# Tuning a nanobody against MsrB

The target is peptide methionine sulfoxide reductase MsrB, an enzyme that repairs oxidized methionine in proteins.

Target sequence: MADPKHKSEREWSEELTPQQYHVLREKGTERPFSGEYDEFFEQGEYVCAGCGQKLFASDAKYSSGCGWPAFTRPSMGDAVAEHRDTTHGMIRTEVTCAKCDGHLGHVFPDGPVDQGGLRYCINSAALEFSGDTTDNKGE

Starting nanobody: EVKLVESGGGLVQPGGSLRLSCAASGSSFPLEFFGWYRQTPGKQRDLVADITYDGTTYYGDSVKGRFTISRDNTKNTVYLQMNSLKPEDTAVYYCYGSVFFEQTYWGQGTQVTVSS

Here is the predicted structure of the unmutated complex.
Amino acid sequence: MADPKHKSEREWSEELTPQQYHVLREKGTERPFSGEYDEFFEQGEYVCAGCGQKLFASDAKYSSGCGWPAFTRPSMGDAVAEHRDTTHGMIRTEVTCAKCDGHLGHVFPDGPVDQGGLRYCINSAALEFSGDTTDNKGE
Amino acid sequence: EVKLVESGGGLVQPGGSLRLSCAASGSSFPLEFFGWYRQTPGKQRDLVADITYDGTTYYGDSVKGRFTISRDNTKNTVYLQMNSLKPEDTAVYYCYGSVFFEQTYWGQGTQVTVSS
Repeated sequence: MADPKHKSEREWSEELTPQQYHVLREKGTERPFSGEYDEFFEQGEYVCAGCGQKLFASDAKYSSGCGWPAFTRPSMGDAVAEHRDTTHGMIRTEVTCAKCDGHLGHVFPDGPVDQGGLRYCINSAALEFSGDTTDNKGE
Repeated sequence: EVKLVESGGGLVQPGGSLRLSCAASGSSFPLEFFGWYRQTPGKQRDLVADITYDGTTYYGDSVKGRFTISRDNTKNTVYLQMNSLKPEDTAVYYCYGSVFFEQTYWGQGTQVTVSS
């Protein structure tokens, strides 16, 4: 399989839905409360909709009430990359998929204090859910 | 605290028009999504229309072509021009706004009644 960081924008546009392309490649934000995974709490894993890399797990997902999927942490520290974003006169931290550079959302320091204080606010269109019986909790 | 204040509701005959306004105050940052939901008794709120800070619009299917949303970022105000109103448009219309993934805020609602 070719390195996803070298895939052309034409190839991305042919493989992704328009909404996925808008989010992952054009850095768009889906409308609040519209995403498939906003109020979705099934057990499993969330992979990048562009390249399939594991990004988040259901055990880190929580209801923030903000209108987008929220996670306290990525599944592995190197699954995502973080970039300073100064658009709109704000200083925010953009979160991208480390494998394909697809835009995922942003991370904020207003998450649950008892779970590290971070809120990864992620577009549903950047994710695909993979439900499985493999649970990393326990044995 | 962000505060949203709606105005412009009222009673109108079928086929008539109304223009709703909603002004936002108390936000240090621009609302990324700004618009309206509506609710009839016993039902969930439904998205009517919204508009992003850079002007991208979305309309619910039942209002597309009849309603027009716009915003004035210098006044932190969103407008909903409602034309060709039908009895089915009767509802409480709630302004809403969202600040860059932080939180969604709601107004108190304004009644729109379409009846002869």

The site on MsrB combines strand residues, including R92, F108, R119 and C121, with loops carrying T29 to F33, C66, W68 and H88 to M90. Numbering runs sequentially along each chain, without an antibody scheme. Every structure and binding effect here is a prediction, however plausible, and none is measured. Each mutant is built on the running best, initially the starting nanobody, and compared with it.

1. What does E32Y do at a CDR1 position with no steady target contact? Result: by the model, binding is about as likely as before. The tyrosine only grazes target H88, apparently adding little, and the change is not kept.

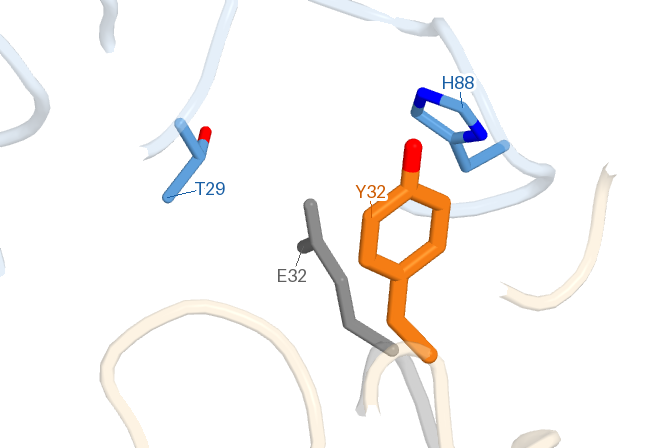
E32Y near target T29 and H88, with the old side chain gray, the new one orange and target residues blue. Throughout, dashed lines are the polar contacts of just the one model drawn; a bond that most other predictions lack is treated as absent in the text.

2. In CDR3, F101 rests against target T29, W68, H106, F108 and C121, with a backbone hydrogen bond to R119. What follows from F101M? Result: the mutant is far more likely to bind, by the model, and becomes the running best. Methionine trades target H106 for G105 and keeps the other contacts, while binder E102 gains a backbone hydrogen bond to target R119. A slim, flexible chain probably fits this pocket better than a rigid ring.

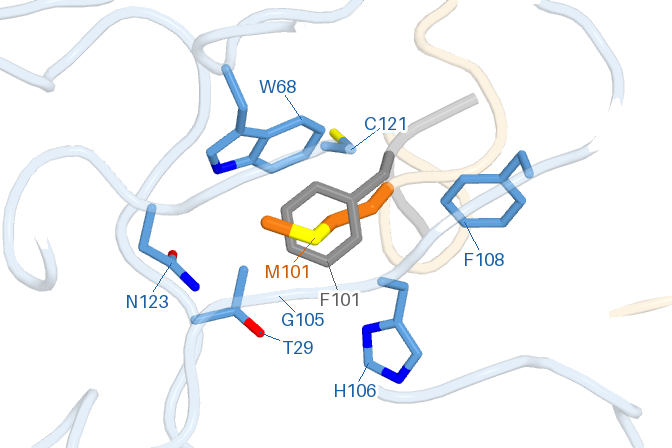
F101M among target T29, W68, G105, H106, F108 and C121.

3. How does V99I fare, where the CDR3 valine leans on target M90? Result: the model makes binding less likely, so valine stays. Isoleucine finds no steady contact. Binder F100 gains target R92, but binder Y37 loses target F33 and binder E102 loses target M90. The extra bulk may shift the loop.

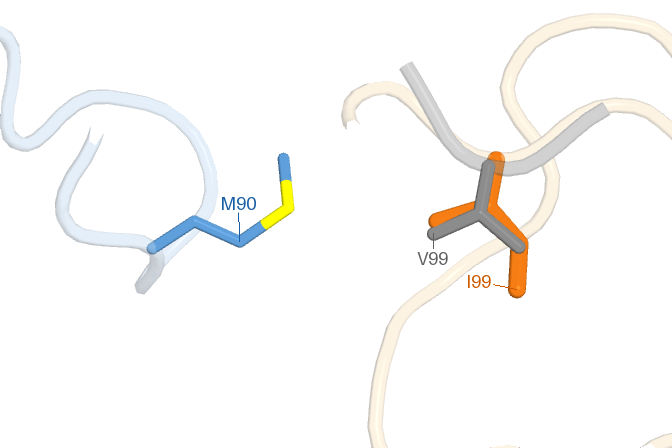
V99I beside target M90.

4. Binder F33 in CDR1 touches target T29, R31 and P32. In CDR3, Y96 meets target P32, while F100 lies against target H88 and M90 and makes a backbone hydrogen bond to R92. What about F33I, Y96L and F100K together? Result: binding is far less likely, by the model, and the changes are dropped. No reliable bound arrangement emerges. Removing three rings may cost too much packing, but no single change can be blamed.

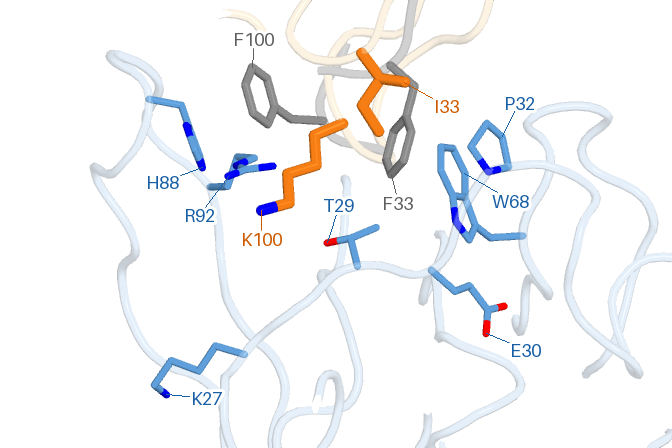
F100K and F33I, with target T29, P32, W68, H88 and R92.

5. Y58 in CDR2 touches target R31, and binder V99 touches target M90. T104 in CDR3 meets target F33 and C66, hydrogen bonding to the latter's backbone. What do Y58W, V99P and T104N do? Result: the model finds this mutant far less likely to bind, and it is set aside. Its placement on MsrB is uncertain, so contacts cannot explain the loss.

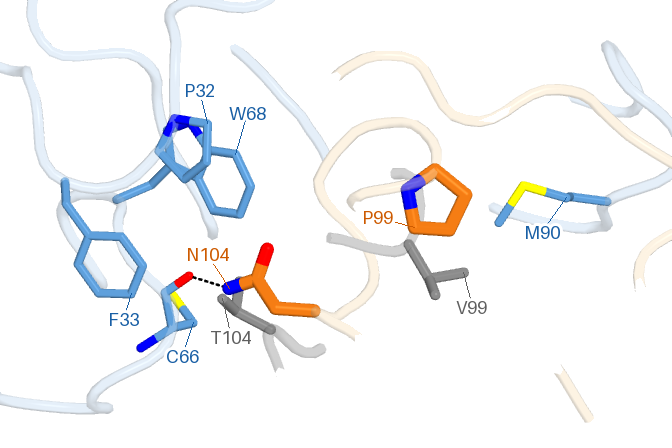
T104N and V99P, with target F33, C66 and M90.

6. Binder M101 sits among target T29, W68, G105, F108 and C121, its backbone bonded to R119. How does M101Y compare? Result: far less likely to bind, by the model, so methionine stays. The prediction settles on no dependable complex. Together with the phenylalanine comparison, this suggests a pocket poorly suited to aromatic rings.

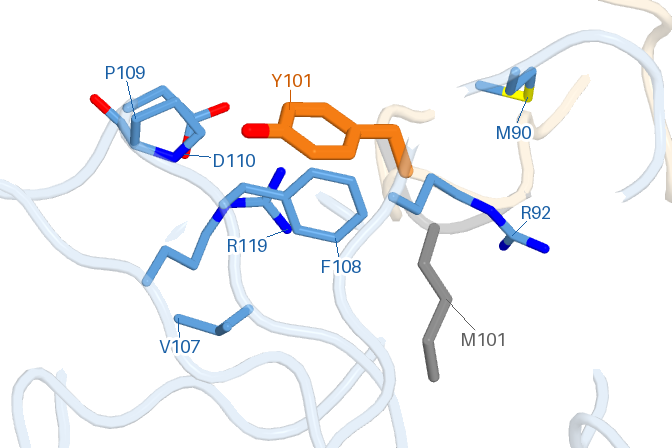
M101Y laid onto the earlier design's pose, near target M90, R92, F108 and R119.

7. What happens with F100I, given that the binder's phenylalanine touches target H88 and M90 and bonds through its backbone to R92? Result: the modelled chance of binding falls sharply, and the change is dropped. Isoleucine keeps target H88 and the bond but trades M90 for T29. Binder M101 gains target I122 and N123, while binder Y37 loses target P32 and F33, and binder E102 loses target M90. A branched chain here may reseat the whole nanobody.

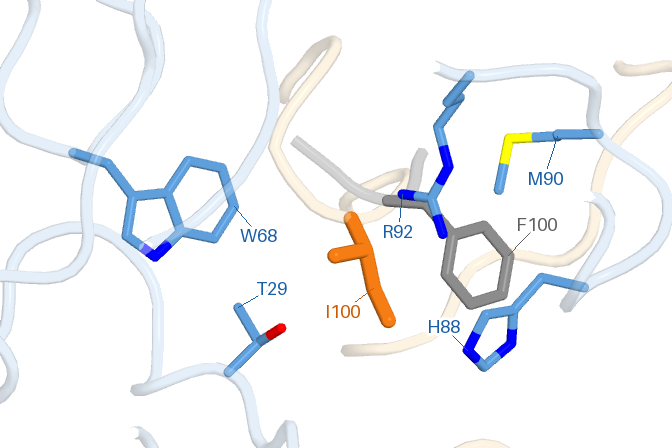
F100I with target T29, H88, M90 and R92.

8. Binder F33 and the CDR2 residues D50 and Y58 all touch target R31, and the first also meets T29 and P32. What comes of F33L, D50R and Y58D? Result: by the model, the trio is far less likely to bind, and it is not kept. There is no trustworthy docked structure. An arginine near target R31 could be repelled, though the loss of two rings could also matter.

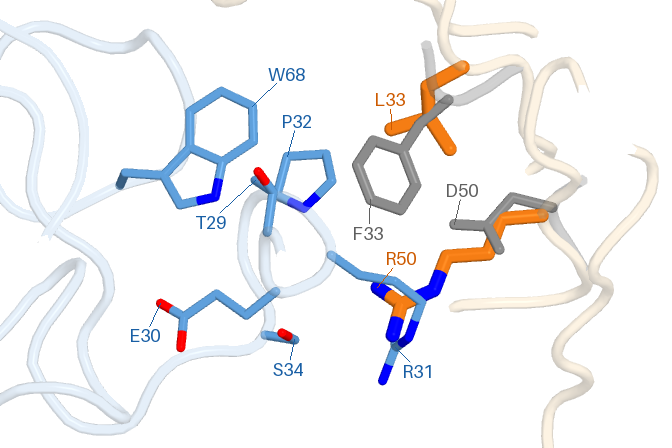
F33L and D50R laid onto the earlier design's pose, near target T29, R31 and P32.

9. F100N puts a small amide in place of the binder ring that covers target H88 and M90. What is the effect? Result: the mutant is less likely to bind, by the model, and F100 stays. Asparagine hydrogen bonds to target T29 but gives up the ring's packing and the backbone bond to R92. Binder M101 gains target I122 and N123, and binder E102 loses target M90. The new contacts probably cannot repay the lost ones.

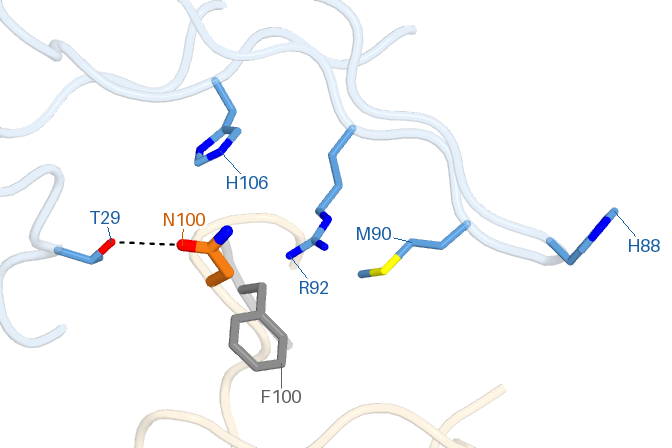
F100N with target T29, H88, M90 and R92.

10. F29 in CDR1 lies on target G89 and M90. In CDR2, D54 has no steady contact and Y58 touches target R31. How do F29Y, D54E and Y58H perform? Result: the model rates binding more likely, making this the running best. Binder Y29 keeps the same partners, E54 still has none, and H58 adds a hydrogen bond to its packing against target R31. That bond is a plausible cause, although this mutant cannot separate the three changes.

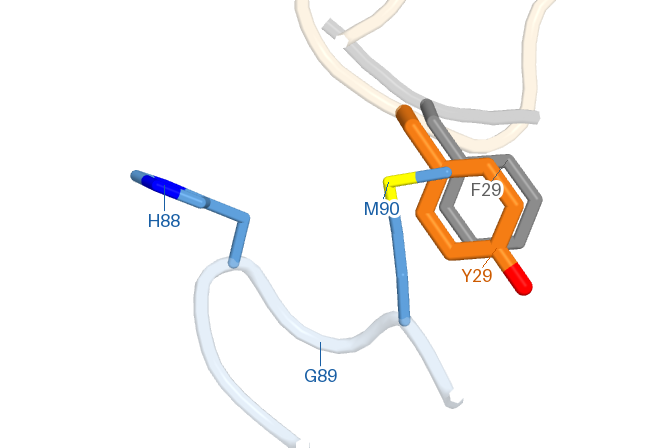
F29Y beside target H88, G89 and M90.

11. Binder F100 now touches target H88, M90 and R92. What does removing its side chain with F100G do? Result: binding becomes less likely, by the model, so the ring stays. Glycine retains only the backbone bond to target R92, and binder E102 loses target M90. The ring's own packing seems to matter.

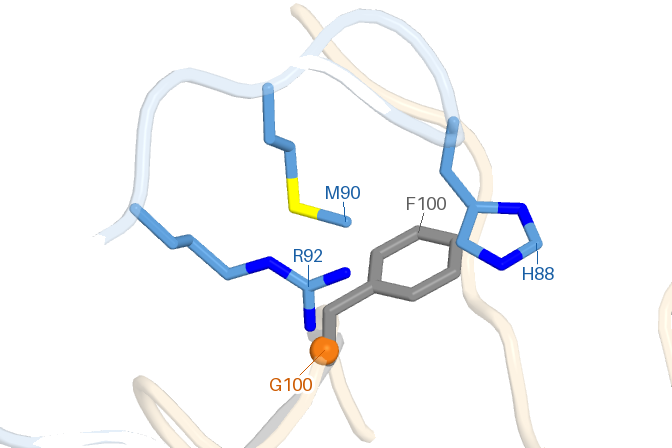
F100G with target H88, M90 and R92.

12. What does M101Q do in the pocket formed by target T29, W68, G105, F108 and C121? Result: the model sees about the same likelihood of binding, and methionine is retained. Glutamine loses target G105, hydrogen bonds to H106 and keeps the rest, including the backbone bond to R119. An unbranched, flexible shape may count for more here than polarity.

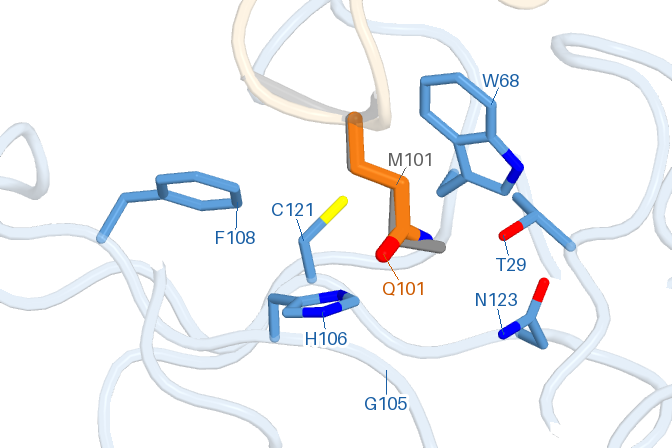
M101Q among target T29, W68, G105, H106, F108 and C121.

13. Binder D50 forms a salt bridge with target R31. In CDR3, S98 brushes target P32 and W68, and V99 touches target M90. What about D50E, S98Q and V99M? Result: this mutant is far less likely to bind, by the model, and is discarded. E50 keeps the bridge and packs against target R31, Q98 presses on target W68, and M99 only skims target M90. Three longer chains may crowd the interface, but the contacts do not explain so large a drop.

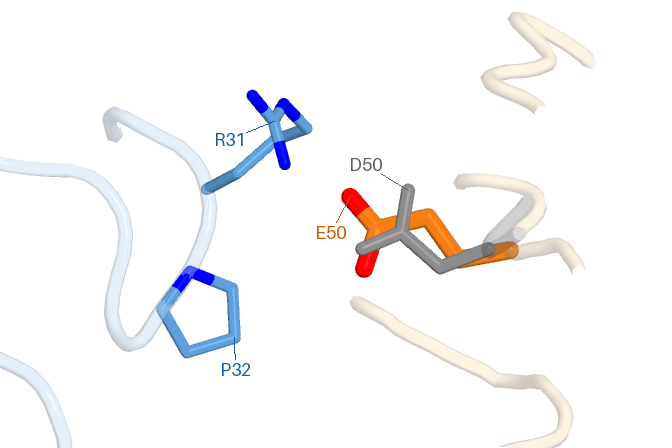
D50E beside target R31 and P32.

14. How does F100R fare, replacing the binder ring against target H88, M90 and R92 with a charged chain? Result: the model judges binding far less likely, and F100 remains. Arginine hydrogen bonds to target H88 and touches H88 and R92, but both it and binder E102 lose target M90. Although binder M101 gains target I122 and N123, a positive charge beside target R92 probably adds repulsion to the lost packing.

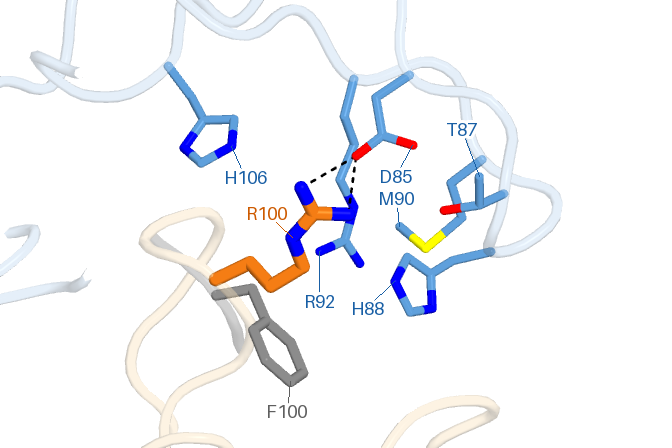
F100R with target H88, M90 and R92.

15. E102 in CDR3 lies against target M90 and F108, with a backbone bond to R119. What does E102L bring? Result: it is more likely to bind, by the model, and becomes the running best. Leucine makes the same contacts, so the gain probably comes from placing a nonpolar chain, instead of a charge, against two hydrophobic residues.

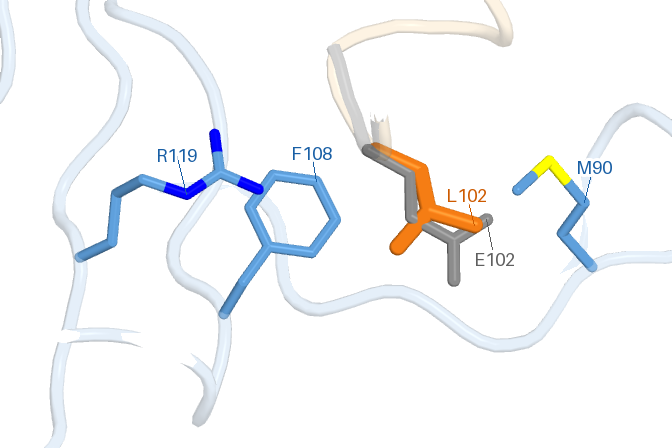
E102L with target M90, F108 and R119.

16. Binder Y29 rests on target G89 and M90. What if Y29F restores the original residue? Result: the modelled likelihood of binding is essentially unchanged, and tyrosine stays. Both rings have the same partners. The hydroxyl looks dispensable, which points to Y58H or D54E for the gain in mutant 10.

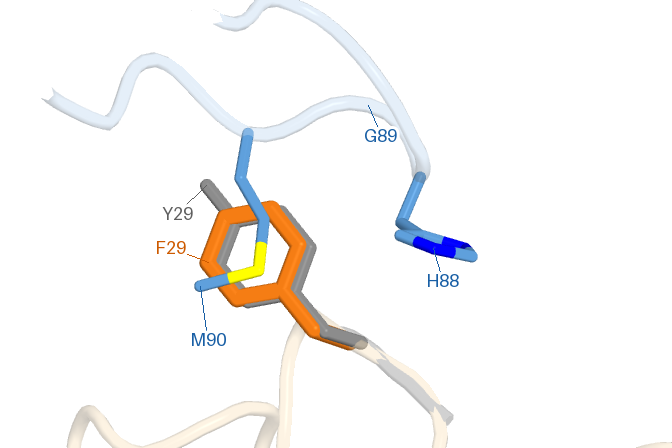
Y29F beside target H88, G89 and M90.

17. What does F33L do alone, where the binder's ring covers target T29, R31 and P32? Result: by the model, binding is far less likely, so phenylalanine stays. Leucine loses target T29, binder Y37 loses target P32 and F33, and binder Y96 loses target P32. Binder E32 gains a hydrogen bond to target H88 and a salt bridge to R92, without making up the difference. The ring probably seats its neighbors against this target loop.

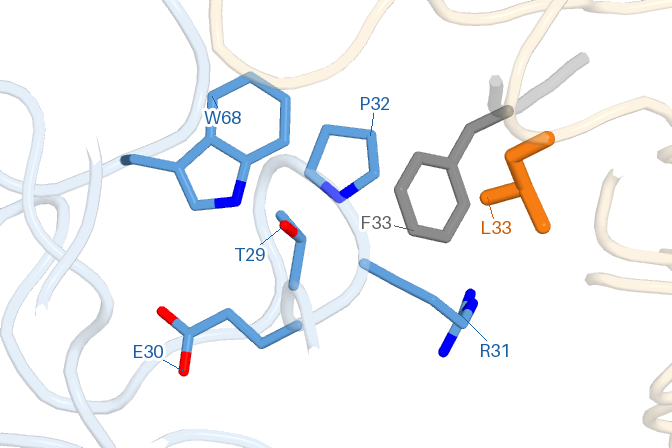
F33L with target T29, R31 and P32.

18. Binder H58 both touches and hydrogen bonds to target R31. How does H58W compare? Result: the mutant is less likely to bind, by the model, and histidine stays. Tryptophan packs against target R31, as binder D50 now does, but the hydrogen bond is gone and binder Y37 loses target F33. A compact polar ring seems the better partner for this arginine.

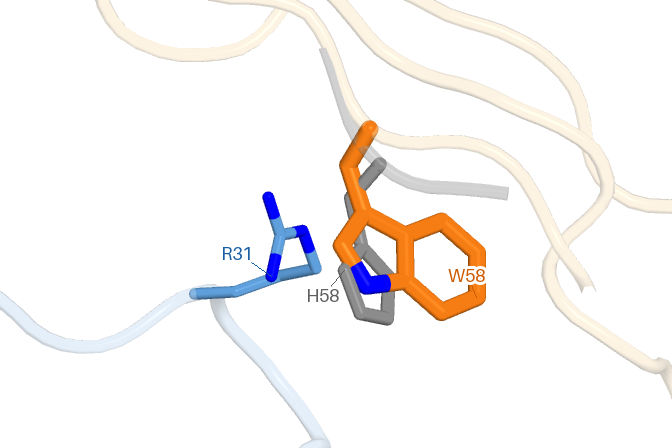
H58W beside target R31.

The overall best is mutant 15, which carries F29Y, D54E, Y58H, M101 in place of phenylalanine, and E102L. By the model, it is far more likely to bind than the starting nanobody, and its interface is predicted with confidence.

Final sequence: EVKLVESGGGLVQPGGSLRLSCAASGSSYPLEFFGWYRQTPGKQRDLVADITYEGTTHYGDSVKGRFTISRDNTKNTVYLQMNSLKPEDTAVYYCYGSVFMLQTYWGQGTQVTVSS

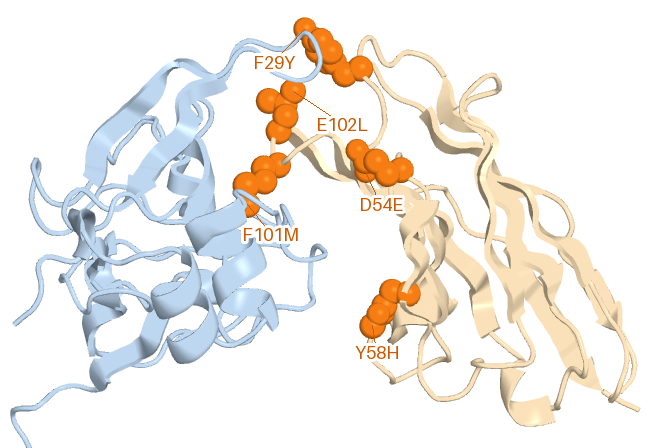
The final complex, with MsrB pale blue, the nanobody pale orange and side chains that differ from the start as orange spheres.

The predictions favor a binder whose CDR3 carries much of the interface. Position 101 wants a slim, flexible chain, methionine or glutamine, in the pocket lined by target W68, F108 and C121. Around target M90, the preferred binder residues are valine at 99, phenylalanine at 100, leucine at 102 and either phenylalanine or tyrosine at 29. Backbone hydrogen bonds to target R92 and R119 accompany this packing.

On the target loop from T29 to F33, the predictions favor phenylalanine at binder position 33, supported by framework Y37 and CDR3 Y96, with binder D50 and H58 as polar partners for target R31. They argue against an aromatic ring at 101, isoleucine at 99, leucine at 33, tryptophan at 58 and every tested replacement of F100, especially isoleucine and arginine.